Varying an antibody against bovine sperm acrosome membrane-associated protein 4

The target is sperm acrosome membrane-associated protein 4 from cattle (Bos taurus). The site in question lies mostly on its beta strands, with a few loop residues, and mixes hydrophobic side chains with polar and charged ones.

Target sequence: VKDCVFCELTDSTSCPGTSMRCGDDEDCFTGHGVAPGVGPIINKGCVHATSCGHEEPINYMGVTYSLTTNCCTGHMCN

Starting antibody Fv, heavy and light variable domains: VH: QVQLVQSGAEVKKPGASVKVSCKASGYTFTVYDINWVRQATGQGLEWMGWISPFRGLTGYAQKFQGRVTMTRNTSISTAYMELSSLRSEDTAVYYCARARSILHRGTFAYWGQGTTVTVSS VL: QSVLTQPPSVSAAPGQKVTISCSGSSSNIGDNYVSWYQQLPGTAPKLLIYDNNNRPSGIPDRFSGSKSGTSATLGITGLQTGDEADYYCGTEDNTGTAAAVFGGGTKLTVL

Predicted starting complex, target first:
Amino acid sequence: VKDCVFCELTDSTSCPGTSMRCGDDEDCFTGHGVAPGVGPIINKGCVHATSCGHEEPINYMGVTYSLTTNCCTGHMCN
Amino acid sequence: QVQLVQSGAEVKKPGASVKVSCKASGYTFTVYDINWVRQATGQGLEWMGWISPFRGLTGYAQKFQGRVTMTRNTSISTAYMELSSLRSEDTAVYYCARARSILHRGTFAYWGQGTTVTVSS
Amino acid sequence: QSVLTQPPSVSAAPGQKVTISCSGSSSNIGDNYVSWYQQLPGTAPKLLIYDNNNRPSGIPDRFSGSKSGTSATLGITGLQTGDEADYYCGTEDNTGTAAAVFGGGTKLTVL
Repeated sequence: VKDCVFCELTDSTSCPGTSMRCGDDEDCFTGHGVAPGVGPIINKGCVHATSCGHEEPINYMGVTYSLTTNCCTGHMCN
Repeated sequence: QVQLVQSGAEVKKPGASVKVSCKASGYTFTVYDINWVRQATGQGLEWMGWISPFRGLTGYAQKFQGRVTMTRNTSISTAYMELSSLRSEDTAVYYCARARSILHRGTFAYWGQGTTVTVSS
Repeated sequence: QSVLTQPPSVSAAPGQKVTISCSGSSSNIGDNYVSWYQQLPGTAPKLLIYDNNNRPSGIPDRFSGSKSGTSATLGITGLQTGDEADYYCGTEDNTGTAAAVFGGGTKLTVL
């Protein structure tokens, strides 16, 4: 169990956030991607380690984003 | 442990509104979506919409757009679903459900016990 | 909303195996992870399978999931009378504001 930075998916260039508590098999992540028609997107939080390093389609509000999750293992490391 | 506890059963007349509450505990309320799903007797599950409690952002199924409002009060870790202009077809059990993760928001790991809403004259 | 198609019912004897299919399209099952839910009579749904083939803690390994193309399958082996329930598949849908869509449900009878 660790704490990580959480921020909701945004098209801003920065993602200041709050903390969230992660499960034992989760790591902190920063997600980066590009939304068609919008541009760069970013979010942060906890993710199961199996999602780390993968480019994943994320559906949000009817729009599909391609998001790459970059993980780290330290407290609040993201 | 994560728990979602919903308000009690409601009986309403056609044309009225109902507001169902869903009190969350055991996790950081603001970071996970709460989804609302209903089920008429003998019928399947019907997704109604979601709320992200951090900023209060919402998304509603087309069928309910204009009749449903989802809100939250973060100080008491409670989400609300209000459905207006009720009809007999709205008679159902209404569930709140929490997303499994912040990435995969359409998978529901935790469910409230359900709230029966009966619309009859 | 029955965006996803499931058989309305299946049955098998205790100890046997059953599979439940879930058919969709490229914009839902094809592009997105599939989940399965068990709903025992009179209770809320319970997450049974997530991310196509993963079991949450506490779900026995006789429950399995798979996905191929635009279809998904729930497998249940070693059937027990306590497995009598409705089973729903669910996924996301890329074509609208819907965050989740469900199959119509399958009633499993253990005879």

Residues are numbered sequentially along each chain, not by an antibody scheme. All structures and outcomes here are computer predictions of the interface, and none is a measurement.

The starting design is the first lead. Its heavy Val31, Tyr32, Phe54, Ile102 and Leu103 cover a hydrophobic surface that includes target Phe6, Met20, Phe29, Val47 and Ile58. Heavy Ser52 and Arg55 engage target Glu8, heavy His104 hydrogen-bonds to target Glu56, and light Asn94 does the same with target Asn59 and Thr64.

Problem: What does light D93L do in CDR-L3?

Solution: Predicted binding is reduced. Light Asp93 only grazes target Asn59, and the leucine variant cannot be placed reliably. So little contact does not explain the loss, though the aspartate may help shape its loop.

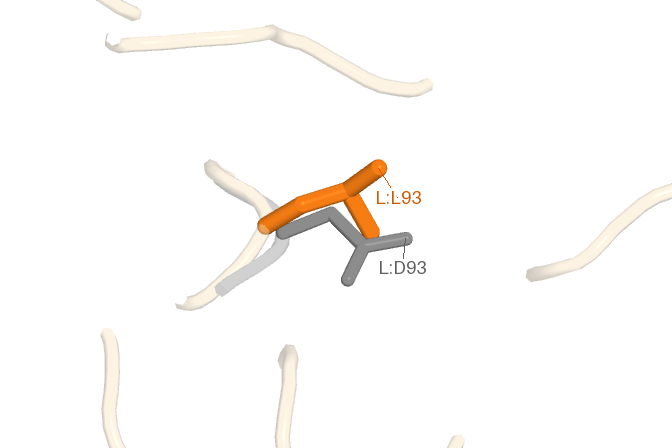
Light D93L, with the old side chain gray, the new one orange and the old binder laid onto the new pose; target residues, otherwise blue, are too distant to draw. Each close-up shows one of several predicted models, with close polar atoms joined by dashes; the text follows the consensus of the predictions, so the two can differ.

Problem: How does light T97D, in the same loop, fare?

Solution: Predicted binding is essentially unchanged. Neither side chain holds a steady contact with the target. Heavy His104 gains a hydrogen bond to the backbone of target Pro57 and light Glu92 meets target Asn59, but the current lead stays.

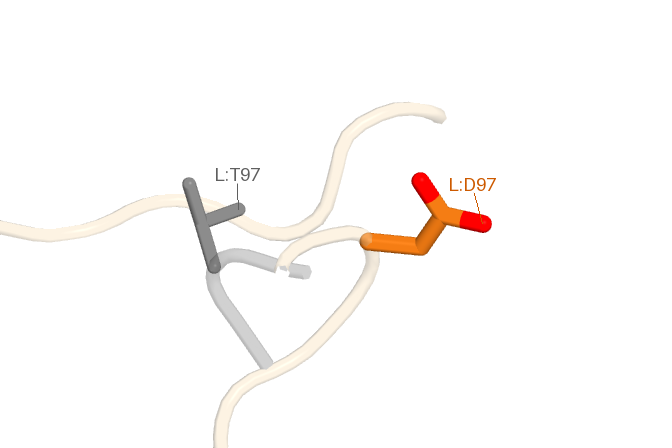
Light T97D, with the old binder laid onto the new pose and no target residue in range.

Problem: What happens with light N94T, also in CDR-L3?

Solution: The variant is expected to bind about as well as the current lead. The asparagine's hydrogen bonds to target Asn59 and Thr64 give way to threonine packing against target Val63 and Thr64. Among other shifts, the backbone of light Ala98 now bonds to target Asn59, which may offset the loss.

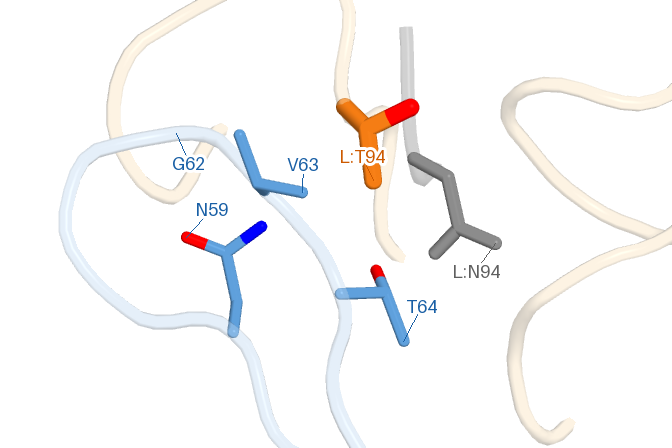
Light N94T beside target Asn59, Gly62, Val63 and Thr64.

Problem: What is the effect of heavy L103F in CDR-H3?

Solution: This is expected to be a weaker binder. Heavy Leu103 nestles against target Phe29, Val47 and Ile58, whereas the phenylalanine variant has no dependable pose. Both residues are hydrophobic, so the larger, flat ring probably suits the shape of this patch less well.

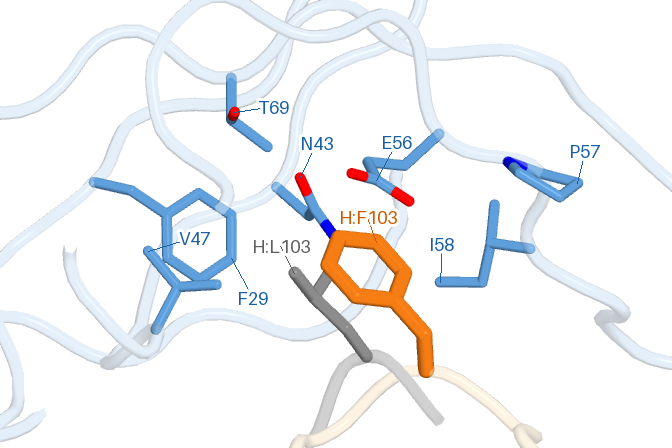
Heavy L103F among target residues including Phe29, Val47 and Ile58.

Problem: What about light D31F in CDR-L1?

Solution: Predicted binding stays about level. Light Asp31 just brushes target Pro57. The variant's placement is uncertain, so it is unclear whether the ring finds a partner.

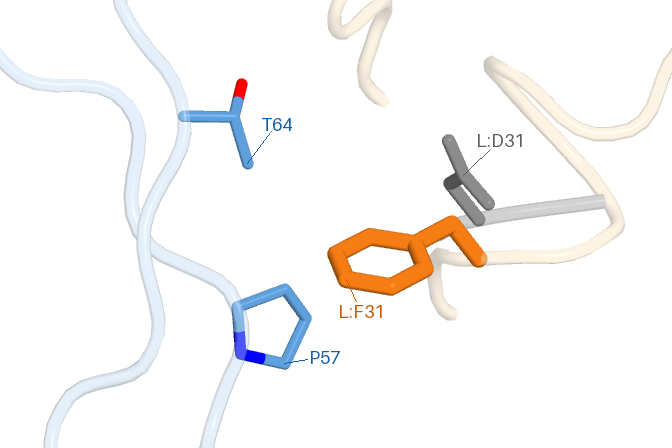
Light D31F with target Pro57 and Thr64.

Problem: Does heavy W50I in CDR-H2 make a difference?

Solution: It makes little difference to predicted binding. Neither tryptophan nor isoleucine touches the target consistently. Nearby, heavy Ser52 loses its hydrogen bond to target Glu8 and heavy Phe54 leaves target Phe6, suggesting some slack in those contacts.

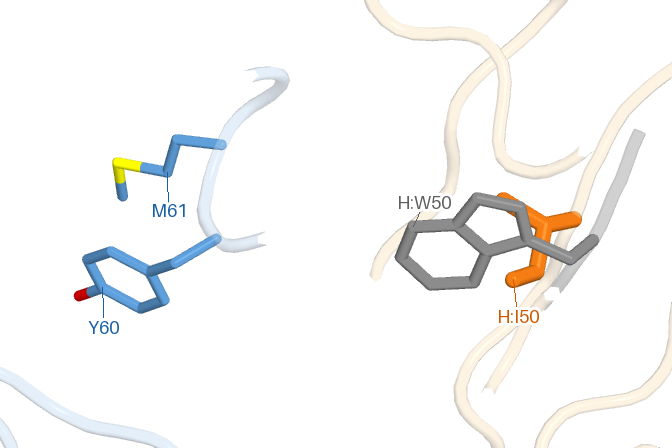
Heavy W50I with target Tyr60 and Met61.

Problem: What follows from heavy L57K, further along CDR-H2?

Solution: The edit reduces predicted binding. Heavy Leu57 has only marginal contact with target Glu8. Lysine could in principle pair with that acid, but the variant settles into no clear pose, and the contacts leave the cause open.

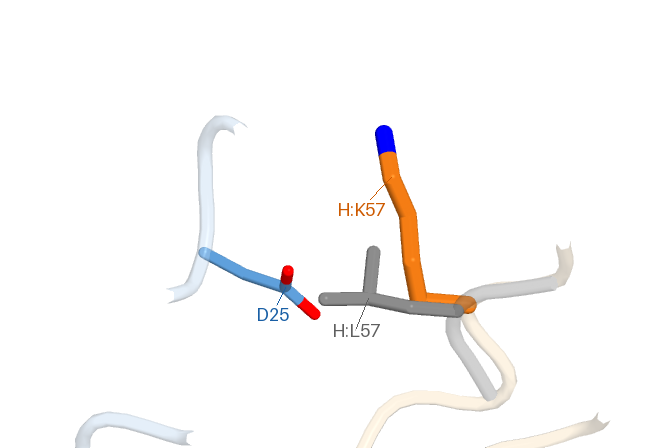
Heavy L57K with target Asp25, the old binder laid onto the new pose.

Problem: How does heavy V31P + light T97D compare?

Solution: Predicted binding is slightly improved, and this variant becomes the current lead with both edits. In CDR-H1, proline rests on target Phe6 and Met20 just as valine does, while light Asp97 has no steady partner. Heavy Thr28 now packs against target Met20 and hydrogen-bonds to the backbone of target Arg21. Proline restricts the backbone and may hold the loop in a helpful shape. Since light T97D alone changes little, the proline is the likelier contributor, although it is not tried separately.

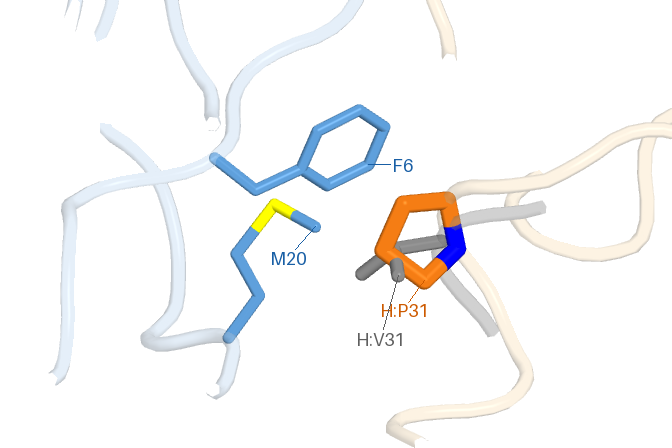
Heavy V31P beside target Phe6 and Met20.

Problem: What comes of heavy F54L + light Y33N?

Solution: The pair is expected to give a weaker binder. In the current lead, heavy Phe54 in CDR-H2 lies against target Phe6 and Glu8, and light Tyr33 in CDR-L1 skims target Glu56. The variant's contacts cannot be trusted. Each edit removes an aromatic ring, and either or both could be responsible.

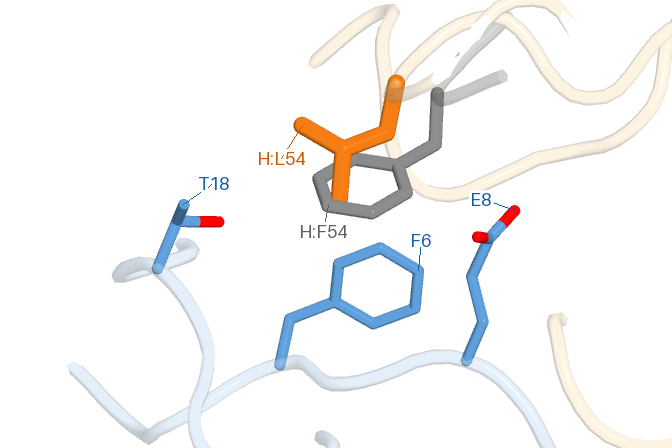
Heavy F54L with target Phe6, Glu8 and Thr18.

Problem: What does light D31G do in CDR-L1?

Solution: Predicted binding hardly moves. Neither the current lead's aspartate nor the glycine keeps hold of the target. Heavy Leu103 gains target Ile58 and light Tyr50 engages target His48, while heavy Ser52 loses its bond to target Glu8. Simply removing this acid seems to offer little.

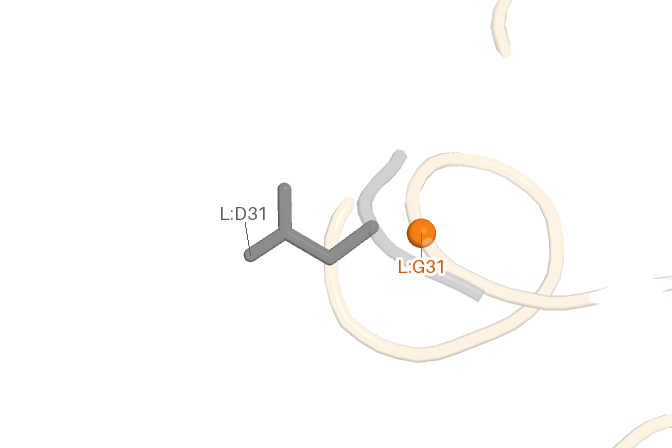
Light D31G, with no target residue near enough to draw.

Problem: How does heavy D33Y in CDR-H1 fare?

Solution: Predicted binding is improved, and the edit joins the current lead. Heavy Asp33 has no stable target contact, and the tyrosine only just reaches target Glu8, so direct packing explains little. A plausible reason is that a negative charge disappears from the neighborhood of that glutamate, easing repulsion.

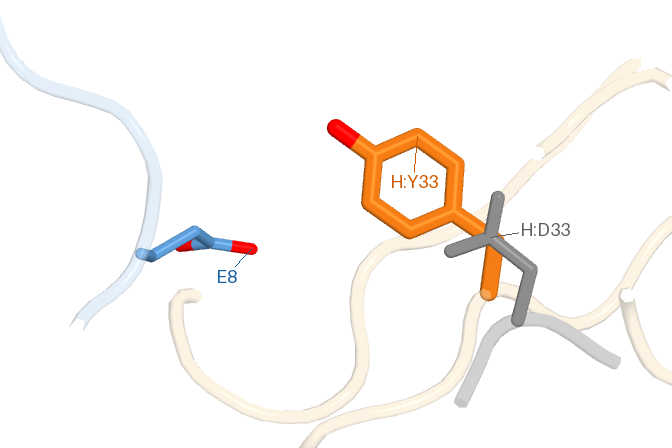
Heavy D33Y beside target Glu8.

Problem: What happens with heavy R55Y + L103Y?

Solution: Predicted binding is sharply reduced. Heavy Arg55 in CDR-H2 lies along target Glu8 and forms a salt bridge with it, while heavy Leu103 sits on target Phe29 and Val47. The variant, which has no reliable pose, removes the charge from one spot and adds a bulky ring at the other. Their effects cannot be separated here.

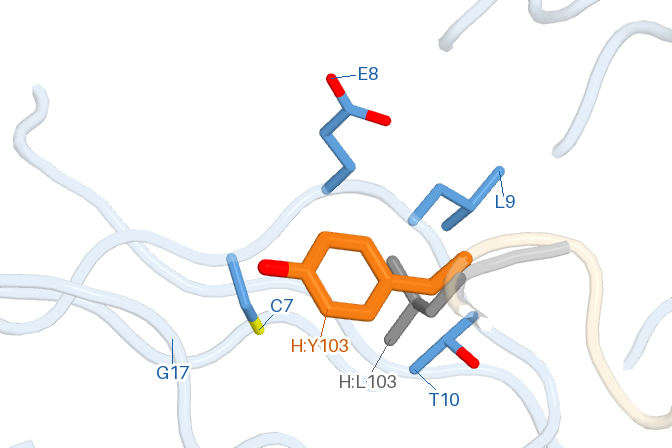
Heavy L103Y with target Cys7, Glu8, Leu9, Thr10 and Gly17, the old binder laid onto the new pose.

Problem: And heavy P31L + L103D?

Solution: This variant is expected to be a much weaker binder. The current lead has heavy Pro31 on target Phe6 and Met20 and heavy Leu103 on target Phe29 and Val47, but the replacements cannot be located with confidence. Burying an aspartate against hydrophobic residues is usually costly, though losing the proline may also count.

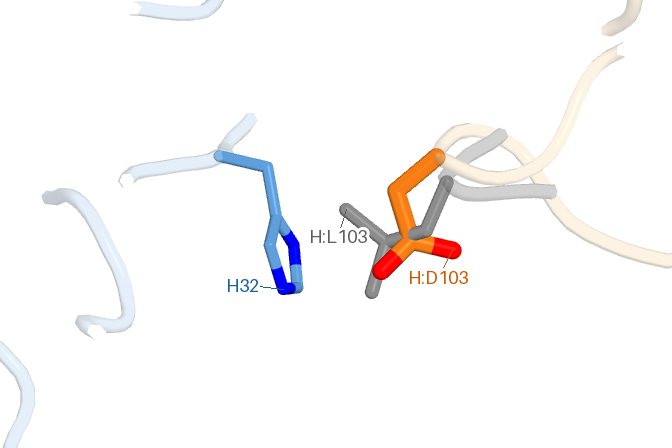
Heavy L103D with target His32, the old binder laid onto the new pose.

Problem: What is the effect of heavy R55K?

Solution: It leaves predicted binding about the same. Arginine's packing and salt bridge with target Glu8 dwindle to a glancing touch from lysine, and light Asp51 ends up near the similarly charged target Glu56. A long, positive side chain near target Glu8 may be enough without a close ion pair.

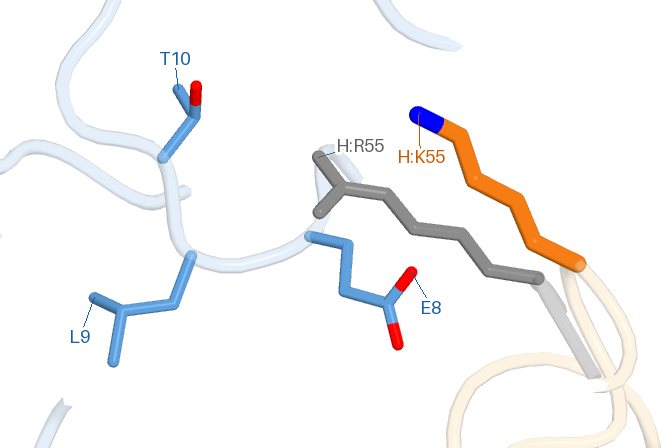
Heavy R55K with target Glu8, Leu9 and Thr10.

Problem: What about heavy R55G?

Solution: A large drop in predicted binding follows. Glycine has no side chain to take over arginine's contacts with target Glu8, and no convincing pose emerges. Set beside the lysine variant, this suggests that charge, reach or both matter here. Glycine may also loosen the loop.

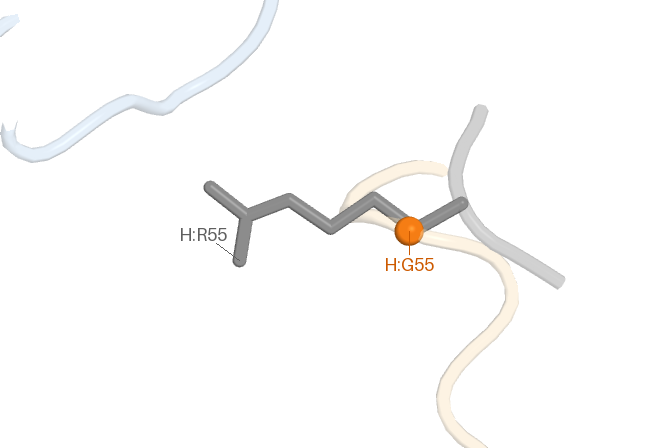
Heavy R55G, with the old binder laid onto the new pose and no target residue in range.

Problem: Does heavy F54H, next door, make a difference?

Solution: Predicted binding is roughly unchanged. Histidine covers target Phe6 and Glu8 as phenylalanine does, so another flat ring seems to serve. Heavy Leu103 trades target Phe29 for Glu56, and light Asn94 gains packing against target Asn59. Heavy Arg55 loses its salt bridge, another sign that the close pairing is dispensable.

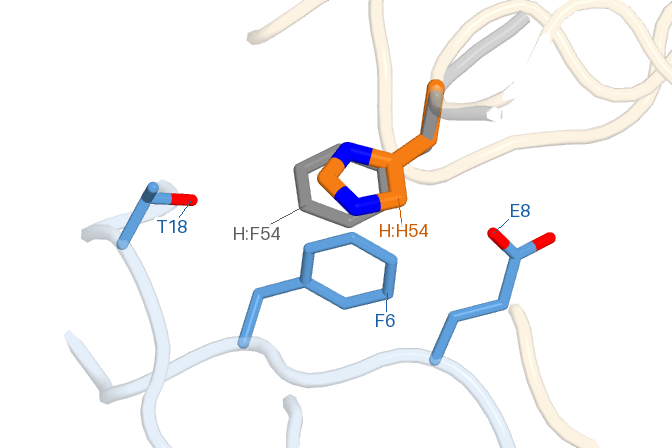
Heavy F54H with target Phe6, Glu8 and Thr18.

Problem: How does heavy R55Y + H104R compare?

Solution: Together they greatly reduce predicted binding. They replace the arginine that pairs with target Glu8 and the CDR-H3 histidine that hydrogen-bonds to target Glu56, and the resulting pose is uncertain. Both variants containing heavy R55Y fare badly, which casts suspicion on it, but each carries another edit.

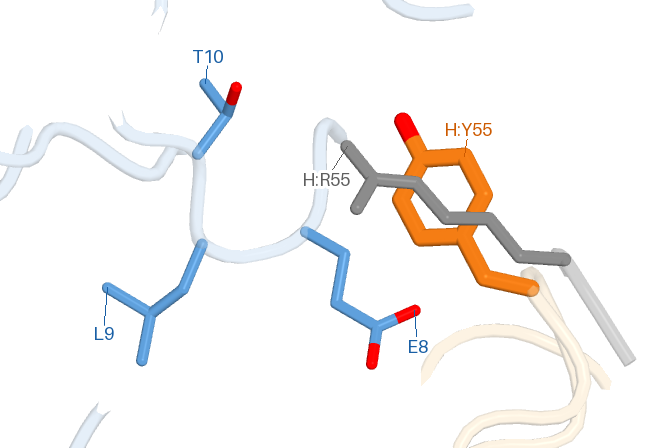
Heavy R55Y with target Glu8, Leu9 and Thr10.

Problem: What does light D31V do in CDR-L1?

Solution: The variant is expected to be a stronger binder and becomes the current lead. Where aspartate grazes target Pro57, valine packs against target Thr64. Light Asn32 gains a hydrogen bond to that threonine, heavy Arg105 bonds to target Asn59, and heavy Leu103 reaches target Ile58. Since glycine and phenylalanine bring no gain in earlier leads, the benefit probably comes from valine's compact, branched shape more than from losing the charge.

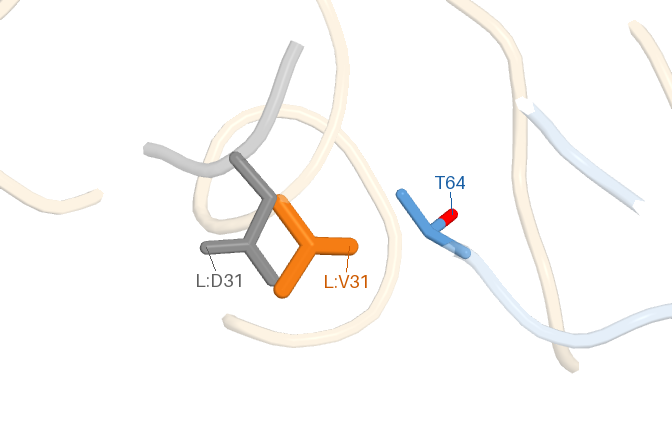
Light D31V beside target Thr64.

Problem: What happens with heavy I102F in CDR-H3?

Solution: Predicted binding is much the same, and the current lead keeps isoleucine. Phenylalanine retains the contacts with target Phe6, Phe29 and Gly45 and adds target Met20 and Cys46, while other heavy residues gain contacts with target Leu9, Asn59 and Leu67. However, heavy Thr28 and Tyr32 lose target Met20, and heavy Thr28 also releases target Arg21. The ring seems to gain ground at the expense of CDR-H1.

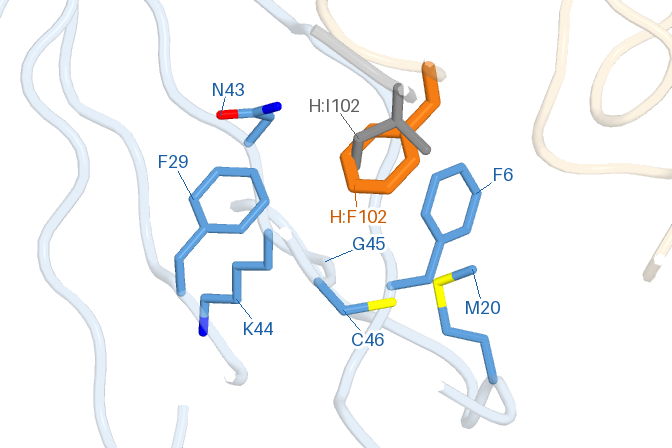
Heavy I102F among target residues including Phe6, Met20, Phe29, Gly45 and Cys46.

The best design overall carries heavy V31P + D33Y and light D31V + T97D. Its predicted binding is greatly improved over the start, and its interface is modelled with moderate confidence.

Final sequence: VH: QVQLVQSGAEVKKPGASVKVSCKASGYTFTPYYINWVRQATGQGLEWMGWISPFRGLTGYAQKFQGRVTMTRNTSISTAYMELSSLRSEDTAVYYCARARSILHRGTFAYWGQGTTVTVSS VL: QSVLTQPPSVSAAPGQKVTISCSGSSSNIGVNYVSWYQQLPGTAPKLLIYDNNNRPSGIPDRFSGSKSGTSATLGITGLQTGDEADYYCGTEDNTGDAAAVFGGGTKLTVL

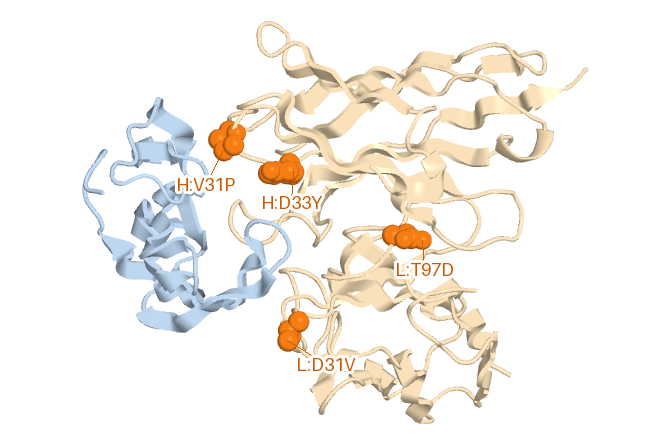
The final complex, with the target pale blue, the binder pale orange and the side chains that differ from the start as orange spheres.

The predictions favor a binder that covers the target's hydrophobic strands with well-fitted side chains. Heavy 102, over target Phe6 and Phe29, accepts isoleucine or phenylalanine, while heavy 103, against target Phe29 and Ile58, does best with leucine. Heavy 54 works with a flat ring, either phenylalanine or histidine. Proline appears to suit heavy 31, with heavy Thr28 and Tyr32 joining it on target Met20.

Around target Glu8, they favor a long, positive side chain at heavy 55 and tyrosine over aspartate at heavy 33. At target Thr64 they favor a compact hydrophobic valine at light 31, with hydrogen bonds to that region from light Asn32, light Asn94 and heavy Arg105. Threonine is also tolerated at light 94.

The edits to avoid, on these predictions, are glycine at heavy 55, phenylalanine at heavy 103, lysine at heavy 57 and leucine at light 93. Tyrosine at heavy 55 and tyrosine or aspartate at heavy 103 are also suspect, as is replacing heavy His104 or light Tyr33, though that evidence comes only from paired edits.